Designing a minibinder against the bacterial dynein regulation protein LC7

The target is LC7, with this sequence: MNLVLEEDKLSQLGGLLTKLIKEGGASYTLLTDMAGNLICKNGEGAVDATSLAVLAAANFAATKEIARLIGEEEFSLLFHRGQKENIHFTRISPEILLIVLFKPYVSLGLLRLKVESIKKEIQRLLEE

The binder starts out as: SKIEYAQKDLRDFADKEIEQGNADNGIRMLREFRADIPEEFPGDEELITKLLAAVDELIARLQAQ

This is the structural model for those sequences.
């Protein structure tokens, strides 16, 4: 994958991730390619974004293989519940993955609706 | 209020799906959320009742597309 982004597009992606923080209840957001190369990030906290991008991409690939093994093309919900943070994974495109961290008191259902709207904006931006 | 914020989020989602011509996807995602509402807000019967009503109204709106 040869995702070469202009500085303008990276700034606009950052703005979309900020929407998930400010309006969506996310604590931290991160975009990565499927090889685990960090594209951009937003949010507060001591998160090792480089390591998270690599591990999240590997986790997505593994769960996709599990889905295929049991006859699914992919799982419709990829999410882990933690005591302090939850993590949600969204495939933006065949090459791009969005990771969203959020607190346990944030509704997963409402978060998923907001993520869907942002996903479509990211897709539109990347097609320009 | 908590209820008002959630209702706004639902309306914004539905408005976006209509704008983009994605009514079927919107219906699917709202039905999935609807099924989870009682579990996600345990003990908050007023919120559950209002969210179920808001979701049903938005599904009907999307079905009319």
């Amino acid at each position: 994958m040869n995702l070469v982004l202009e500085e303008d597009k990276l700034s606009q992606l950052g703005g979309l991730l900020t929407k998930l923080i400010k309006e969506g209840g996310a604590s931290y957001t991160l975009l990565t390619d499927m090889a685990g190369n960090l594209i951009c990030k937003n949010g507060e906290g001591a998160v090792d974004a480089t390591s998270l991008a690599v591990l999240a991409a590997a986790n997505f690939a593994a769960t996709k293989e599990i889905a295929r093994l049991i006859g699914e093309e992919e799982f419709s919900l990829l999410f882990h519940r933690g005591q302090k943070e939850n993590i949600h994974f969204t495939r933006i495109s065949p090459e791009i993955l969005l990771i969203v961290l959020f607190k346990p008191y944030v509704s997963l259902g409402l978060l998923r609706l907001k993520v869907e709207s942002i996903k479509k904006e990211i897709q539109r931006l990347l097609e320009e | 209020s908590k209820i008002e914020y959630a209702q706004k989020d639902l309306r914004d989602f539905a408005d976006k799906e209509i704008e983009q011509g994605n009514a079927d996807n919107g219906i699917r995602m709202l039905r999935e959320f609807r099924a989870d509402i009682p579990e996600e807000f345990p003990g908050d019967e007023e919120l559950i009742t209002k969210l179920l009503a808001a979701v049903d109204e938005l599904i009907a709106r999307l079905q009319a597309q």

All structures and binding effects here are computed, and only experiments could confirm them.

The first step is E17D+E40M+F41I, with the starting design as the reference. Binder E17 forms a salt bridge with target K120, E40 hydrogen-bonds to target S107 and the G109 backbone, and F41 rests against S107. The variant is predicted to bind much worse. It has no reliable modelled pose, so contacts cannot tell us which mutation is responsible.

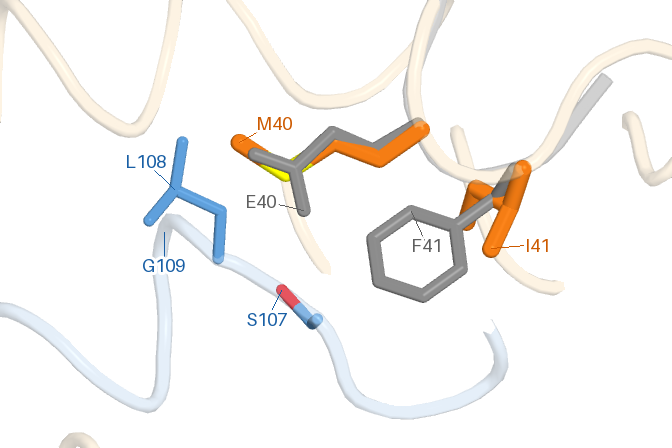
E40M+F41I laid onto the reference pose, with old side chains in gray, new ones in orange, and target S107, L108 and G109 in blue. The close-ups each come from a single predicted structure, whose polar contacts are dashed; the discussion ignores those that don't recur across predictions.

Next comes D9E+L10A+A54L. On the binder's first helix, D9 pairs with target K114 and L10 leans on target L110, while A54 in the third helix has no lasting contact. This combination is predicted to bind better and becomes the reference. E9 and A10 only graze the target, but binder Y5 and A6 now meet L110, and Y5 hydrogen-bonds to the target's E23 backbone. The smaller A10 may let its neighbors settle closer.

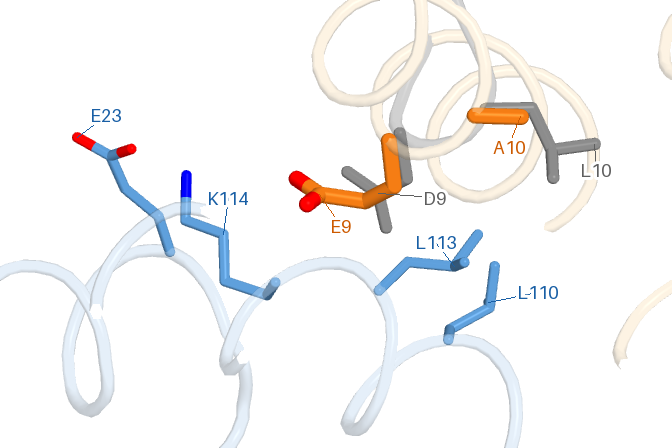
D9E+L10A beside target E23, L110, L113 and K114.

E9M replaces the new glutamate, which brushes target E23, L110 and K114. The mutation is predicted to stabilize the complex and is carried forward. M9 lies against L110 and K114, where a flexible, nonpolar side chain probably suits both the leucine and the hydrocarbon stem of the lysine.

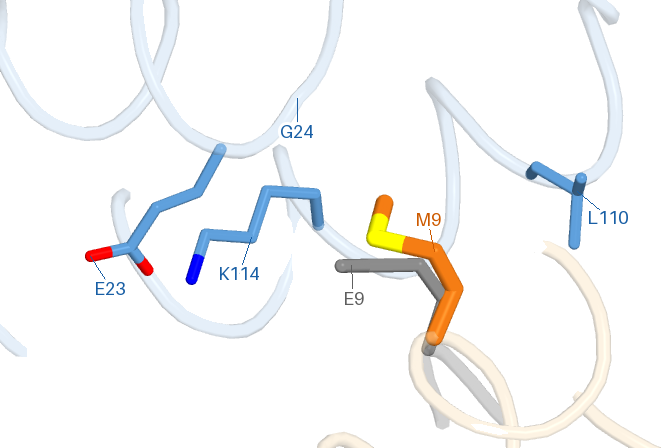
E9M with target E23, G24, L110 and K114.

K16N+E40L+F41Y changes binder K16, now salt-bridged to target E121, and the pair that meets target S107. Predicted binding is much worse. All three new residues make only glancing contact, and binder E17 loses its bridge to target K120. Leucine's side chain cannot make the hydrogen bonds of E40, which is one plausible cause.

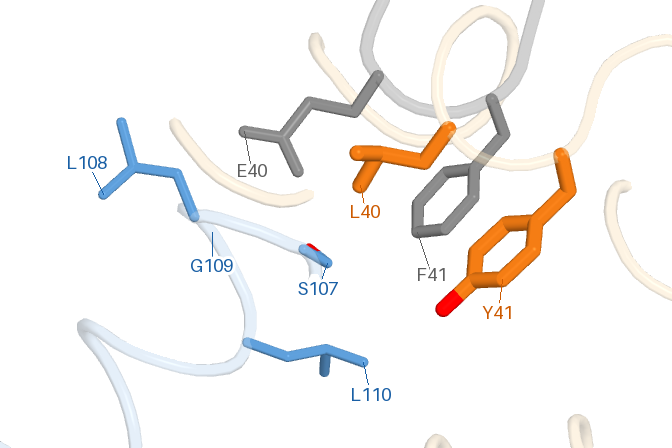
E40L+F41Y near target S107, L108, G109 and L110.

F13W enlarges a first-helix ring that sits on target L113 and E116. This is predicted to destabilize the complex greatly. W13 keeps L113 and hydrogen-bonds to its backbone, but leaves E116, while binder Y5 and L30 come away from target L110 and L113, respectively. The larger ring seems to disturb the fit around it.

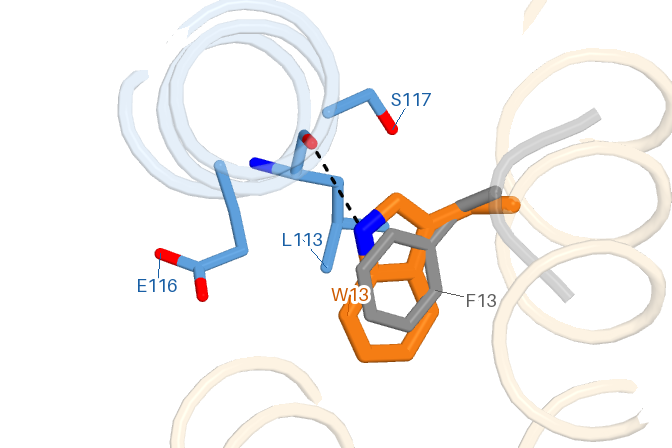
F13W against target L113, E116 and S117.

In K16D+M29I+D56E, the binder residues replaced are K16, the partner of target E121, M29, which reaches from the second helix to target L113 and E116, and D56, outside the interface. The variant is predicted to bind worse. D16 hydrogen-bonds to target S117, and I29 keeps only E116. Binder N25 loses its hydrogen bond to E116 and L30 loses L113, so branched isoleucine may be unsettling its helix.

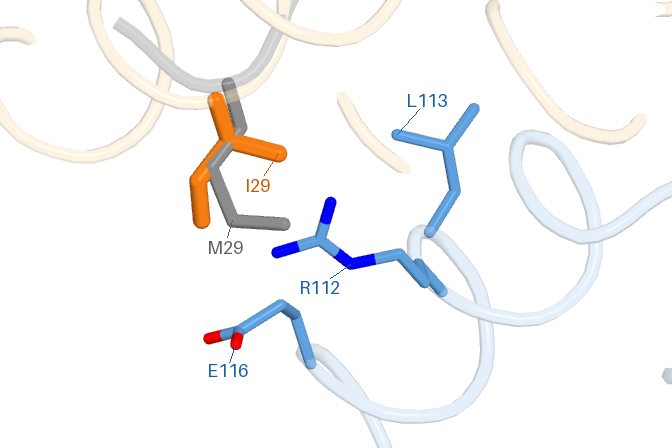
M29I with target R112, L113 and E116.

The next step is Y5E+Q20N+R28K. Binder Y5 contacts target E23 and L110, Q20 skims target K120 and R124, and R28 has no regular partner. Predicted binding is essentially unchanged, and the reference stays. E5 leaves the interface, N20 hydrogen-bonds to R124, and binder M9 trades target K114 for G24. Either the tyrosine contributes little or the new contacts offset its loss.

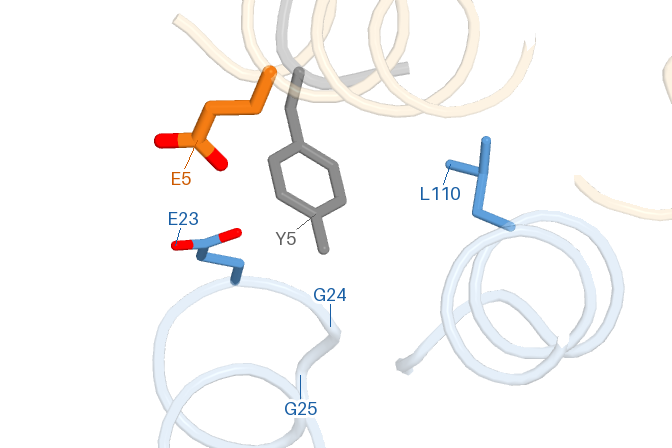
Y5E near target E23, G24, G25 and L110.

K16T alters only the binder lysine that pairs with target E121. It is predicted to bind about as well as the reference and is not kept. T16 does no more than brush target S117, which suggests that the salt bridge is dispensable and that its loss does not explain the earlier setbacks.

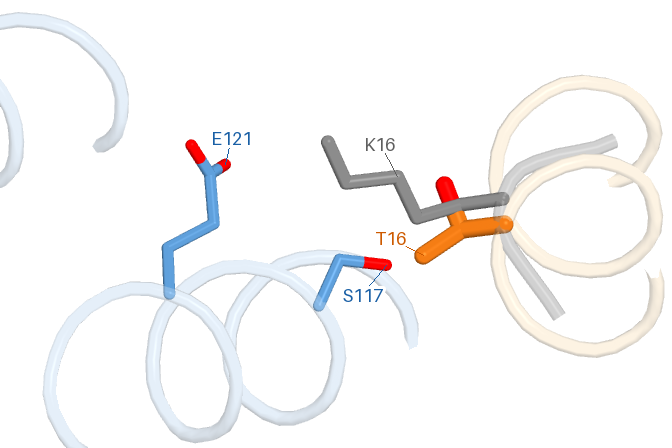
K16T beside target S117 and E121.

M9A+Q20N+E40L spans the interface: binder M9 rests on target L110 and K114, Q20 grazes K120 and R124, and E40 bonds to S107 and G109. The complex is predicted to be far less stable. A9 hardly reaches L110, N20 remains peripheral, and L40 touches S107 without hydrogen bonds. Binder E17 and F41 also lose target K120 and S107, respectively. Reduced packing at position 9 and the missing bonds at 40 could both contribute.

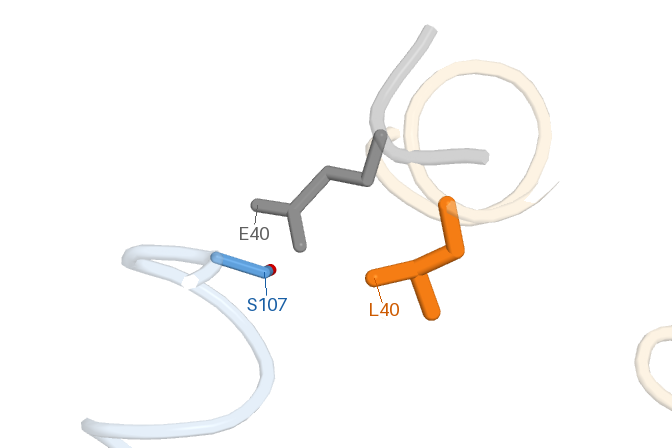
E40L at target S107, with the old binder laid onto the new pose.

K16N+M29D+F33L again changes the partner of target E121, along with binder M29, on target L113 and E116, and F33, which covers target G109, L110 and L113. This set is predicted to bind much worse. N16 hydrogen-bonds to target S117 and L33 keeps the same partners, but D29 puts a negative charge beside E116, making repulsion a likely factor. Binder F13 also loses E116, and Y5 loses its contacts.

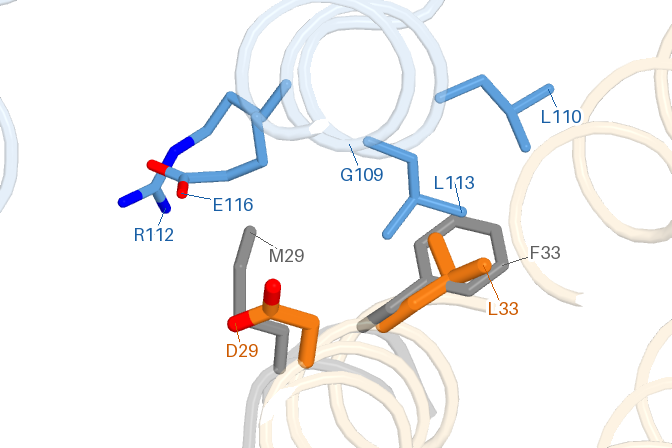
M29D+F33L with target G109, L110, R112, L113 and E116.

Then comes E17M+N22D+E32D. Binder E17 bridges to target K120, loop residue N22 lightly touches the same lysine, and E32 just reaches target R112. The mutations are predicted to stabilize the complex, and all three enter the reference. M17 lies against target E116, D22 takes over the K120 salt bridge, D32 makes no lasting contact, and binder K16 settles on target S117. Moving the acid into the loop may preserve the charge pair while giving E116 an uncharged neighbor, though no mutation is tested alone.

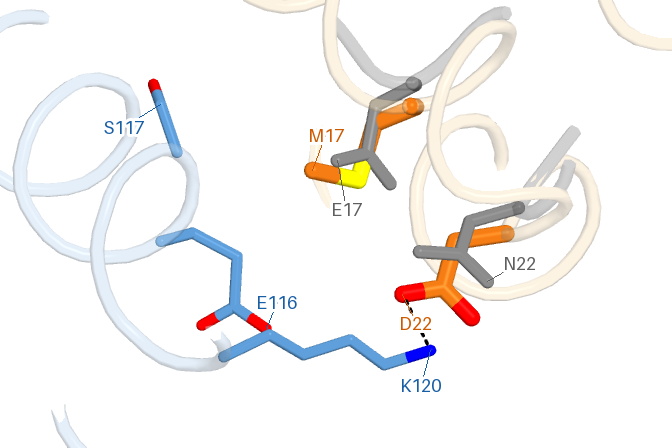
E17M+N22D beside target E116, S117 and K120.

M9W+K16Y+E40D replaces binder M9, now on target E23, L110 and K114, K16, on S117, and E40, which now bonds to S107 and the backbone of both L108 and G109. The result is predicted to bind much worse. W9 spreads over target E23, G24, G25, L110 and L111, and Y16 over S117, K120 and E121. However, the shorter D40 misses L108, and binder D22 ends up near the like-charged target E116. The bulky rings may gain their contacts at the expense of the overall fit.

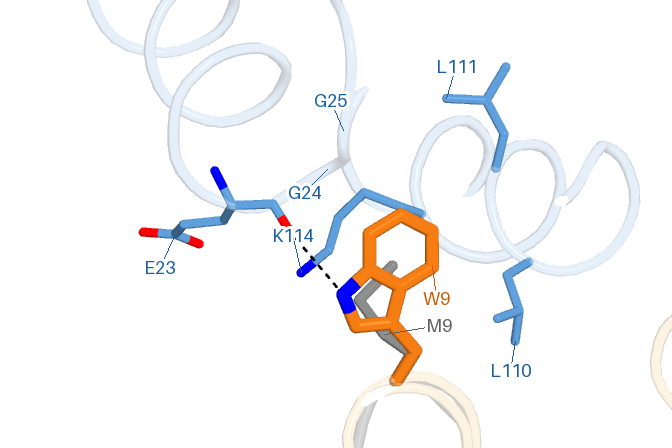
M9W among target E23, G24, G25, L110, L111 and K114.

Q20M+F33K+E40A changes binder Q20, resting on target K120, F33, on the G109, L110 and L113 patch, and E40, bonded to S107 through G109. Strong destabilization is predicted, and no dependable pose emerges. Chemistry alone suggests two penalties: a charge on a nonpolar patch, and an alanine with no side-chain hydrogen bonds.

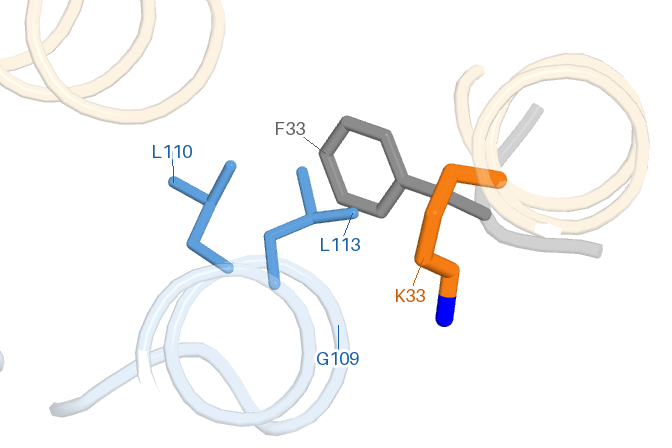
F33K with target G109, L110 and L113.

In F13A+D22E+M29I, binder F13 and M29 both start on target L113 and E116, and D22 pairs with target K120. Modelled binding gets worse. E22 keeps the salt bridge and I29 adds target R112, but A13 holds only L113. Despite new contacts from binder M17, Q20 and D32, its M9, F33 and F41 lose target E23, L113 and S107, respectively. Removing the ring may leave a gap that shifts the binder, though M29I could share the blame.

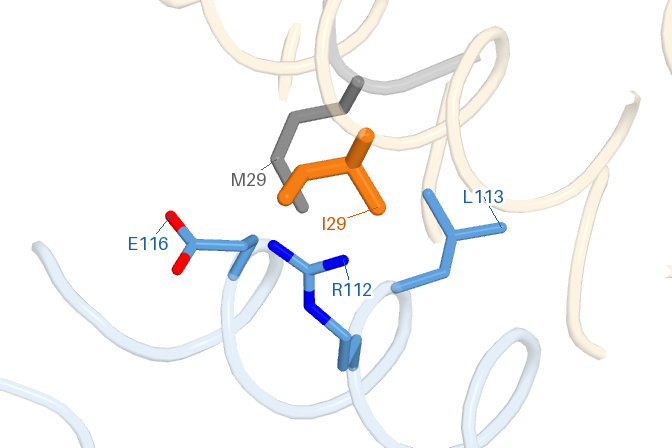
M29I next to target R112, L113 and E116.

M29K+T49E+L52K swaps the same methionine on target L113 and E116, plus two third-helix residues outside the interface. Predicted stability is about the same, so the reference stands. K29 keeps E116 but not L113, binder M17 loses E116, and A6 gains target L110. Lysine may be tolerated because it is long and unbranched like methionine, with a charge that suits the nearby glutamate.

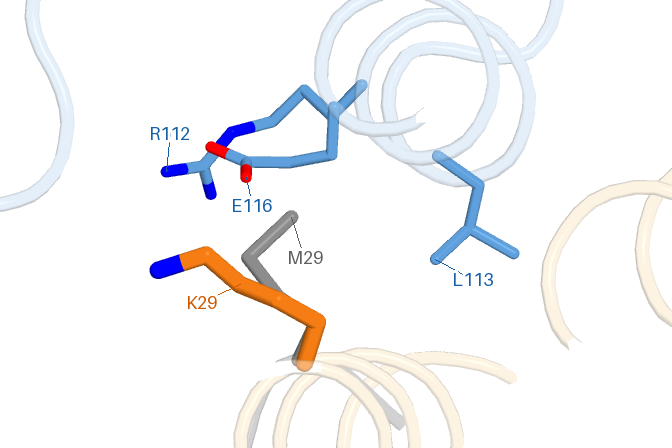
M29K beside target R112, L113 and E116.

The next step is L30F+E40P+F41S. Binder L30 touches target L113, E40 bonds to S107 through G109, and F41, in the following loop, covers S107 and L110. This variant is predicted to bind far worse. F30 only skims L113, while P40 and S41 have no lasting contacts. Binder A6 and M29 pick up target L110 and R112, and M17 loses E116. Releasing the target around S107 is probably a large part of the cost.

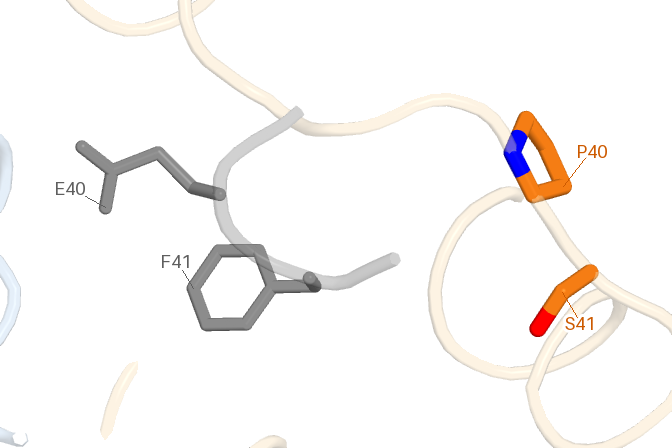
E40P+F41S, with the old binder laid onto the new pose.

K16R+M17K+F33W changes binder K16, on target S117, M17, on E116, and F33, on G109, L110 and L113. It is predicted to destabilize the complex. R16 and K17 form salt bridges with target E121 and E116, but also approach the positive target residues K19 and K120. W33 keeps the same partners, while binder E40 loses its bond to target L108 and D22 nears E116. Repulsion and a shifted fit may outweigh the new charge pairs.

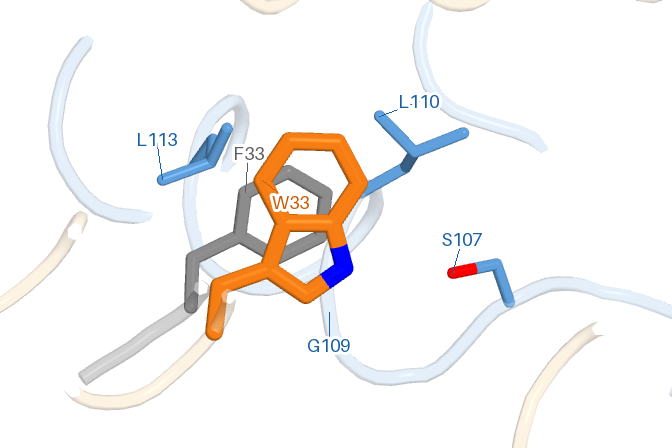
F33W with target S107, G109, L110 and L113.

The best design of the series carries D9M+L10A+E17M+N22D+E32D+A54L and is predicted to bind much better than the start, with a confidently modelled interface.

Its sequence is: SKIEYAQKMARDFADKMIEQGDADNGIRMLRDFRADIPEEFPGDEELITKLLALVDELIARLQAQ

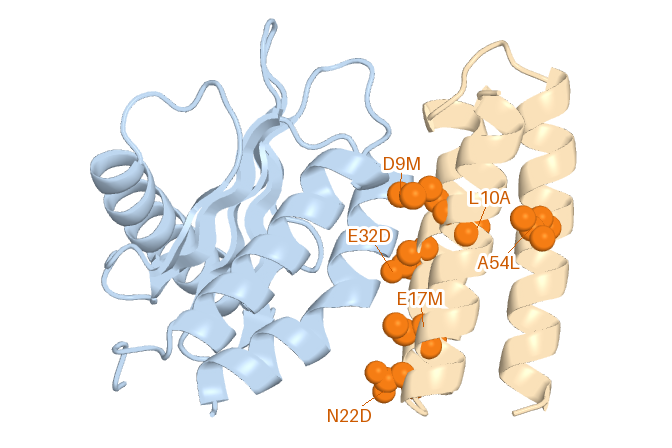
The final complex, with the target in pale blue, the binder in pale orange, and side chains that differ from the start as orange spheres.

The predictions favor a binder that covers target L110 and L113 with well-fitted nonpolar side chains, here M9, F13, M29, L30, F33 and F41. Single mutations give the clearest evidence: methionine is favored over glutamate at binder position 9, and phenylalanine strongly over tryptophan at 13. Position 29 appears to suit a long, unbranched side chain, either methionine or lysine. A small residue at 10 is favored as part of a combination.

Around that patch, the predictions favor binder E40 hydrogen-bonding to target S107 and the adjacent backbone. Every variant that replaces it is predicted to bind much worse, although each carries other mutations too. At the other end, they favor methionine at binder position 17 together with an acid at 22 for target K120, while the salt bridge from K16 looks optional. They argue against an acid at 29 beside target E116, and against adding bulk just to gain contacts, since every variant with a new tryptophan is expected to bind worse.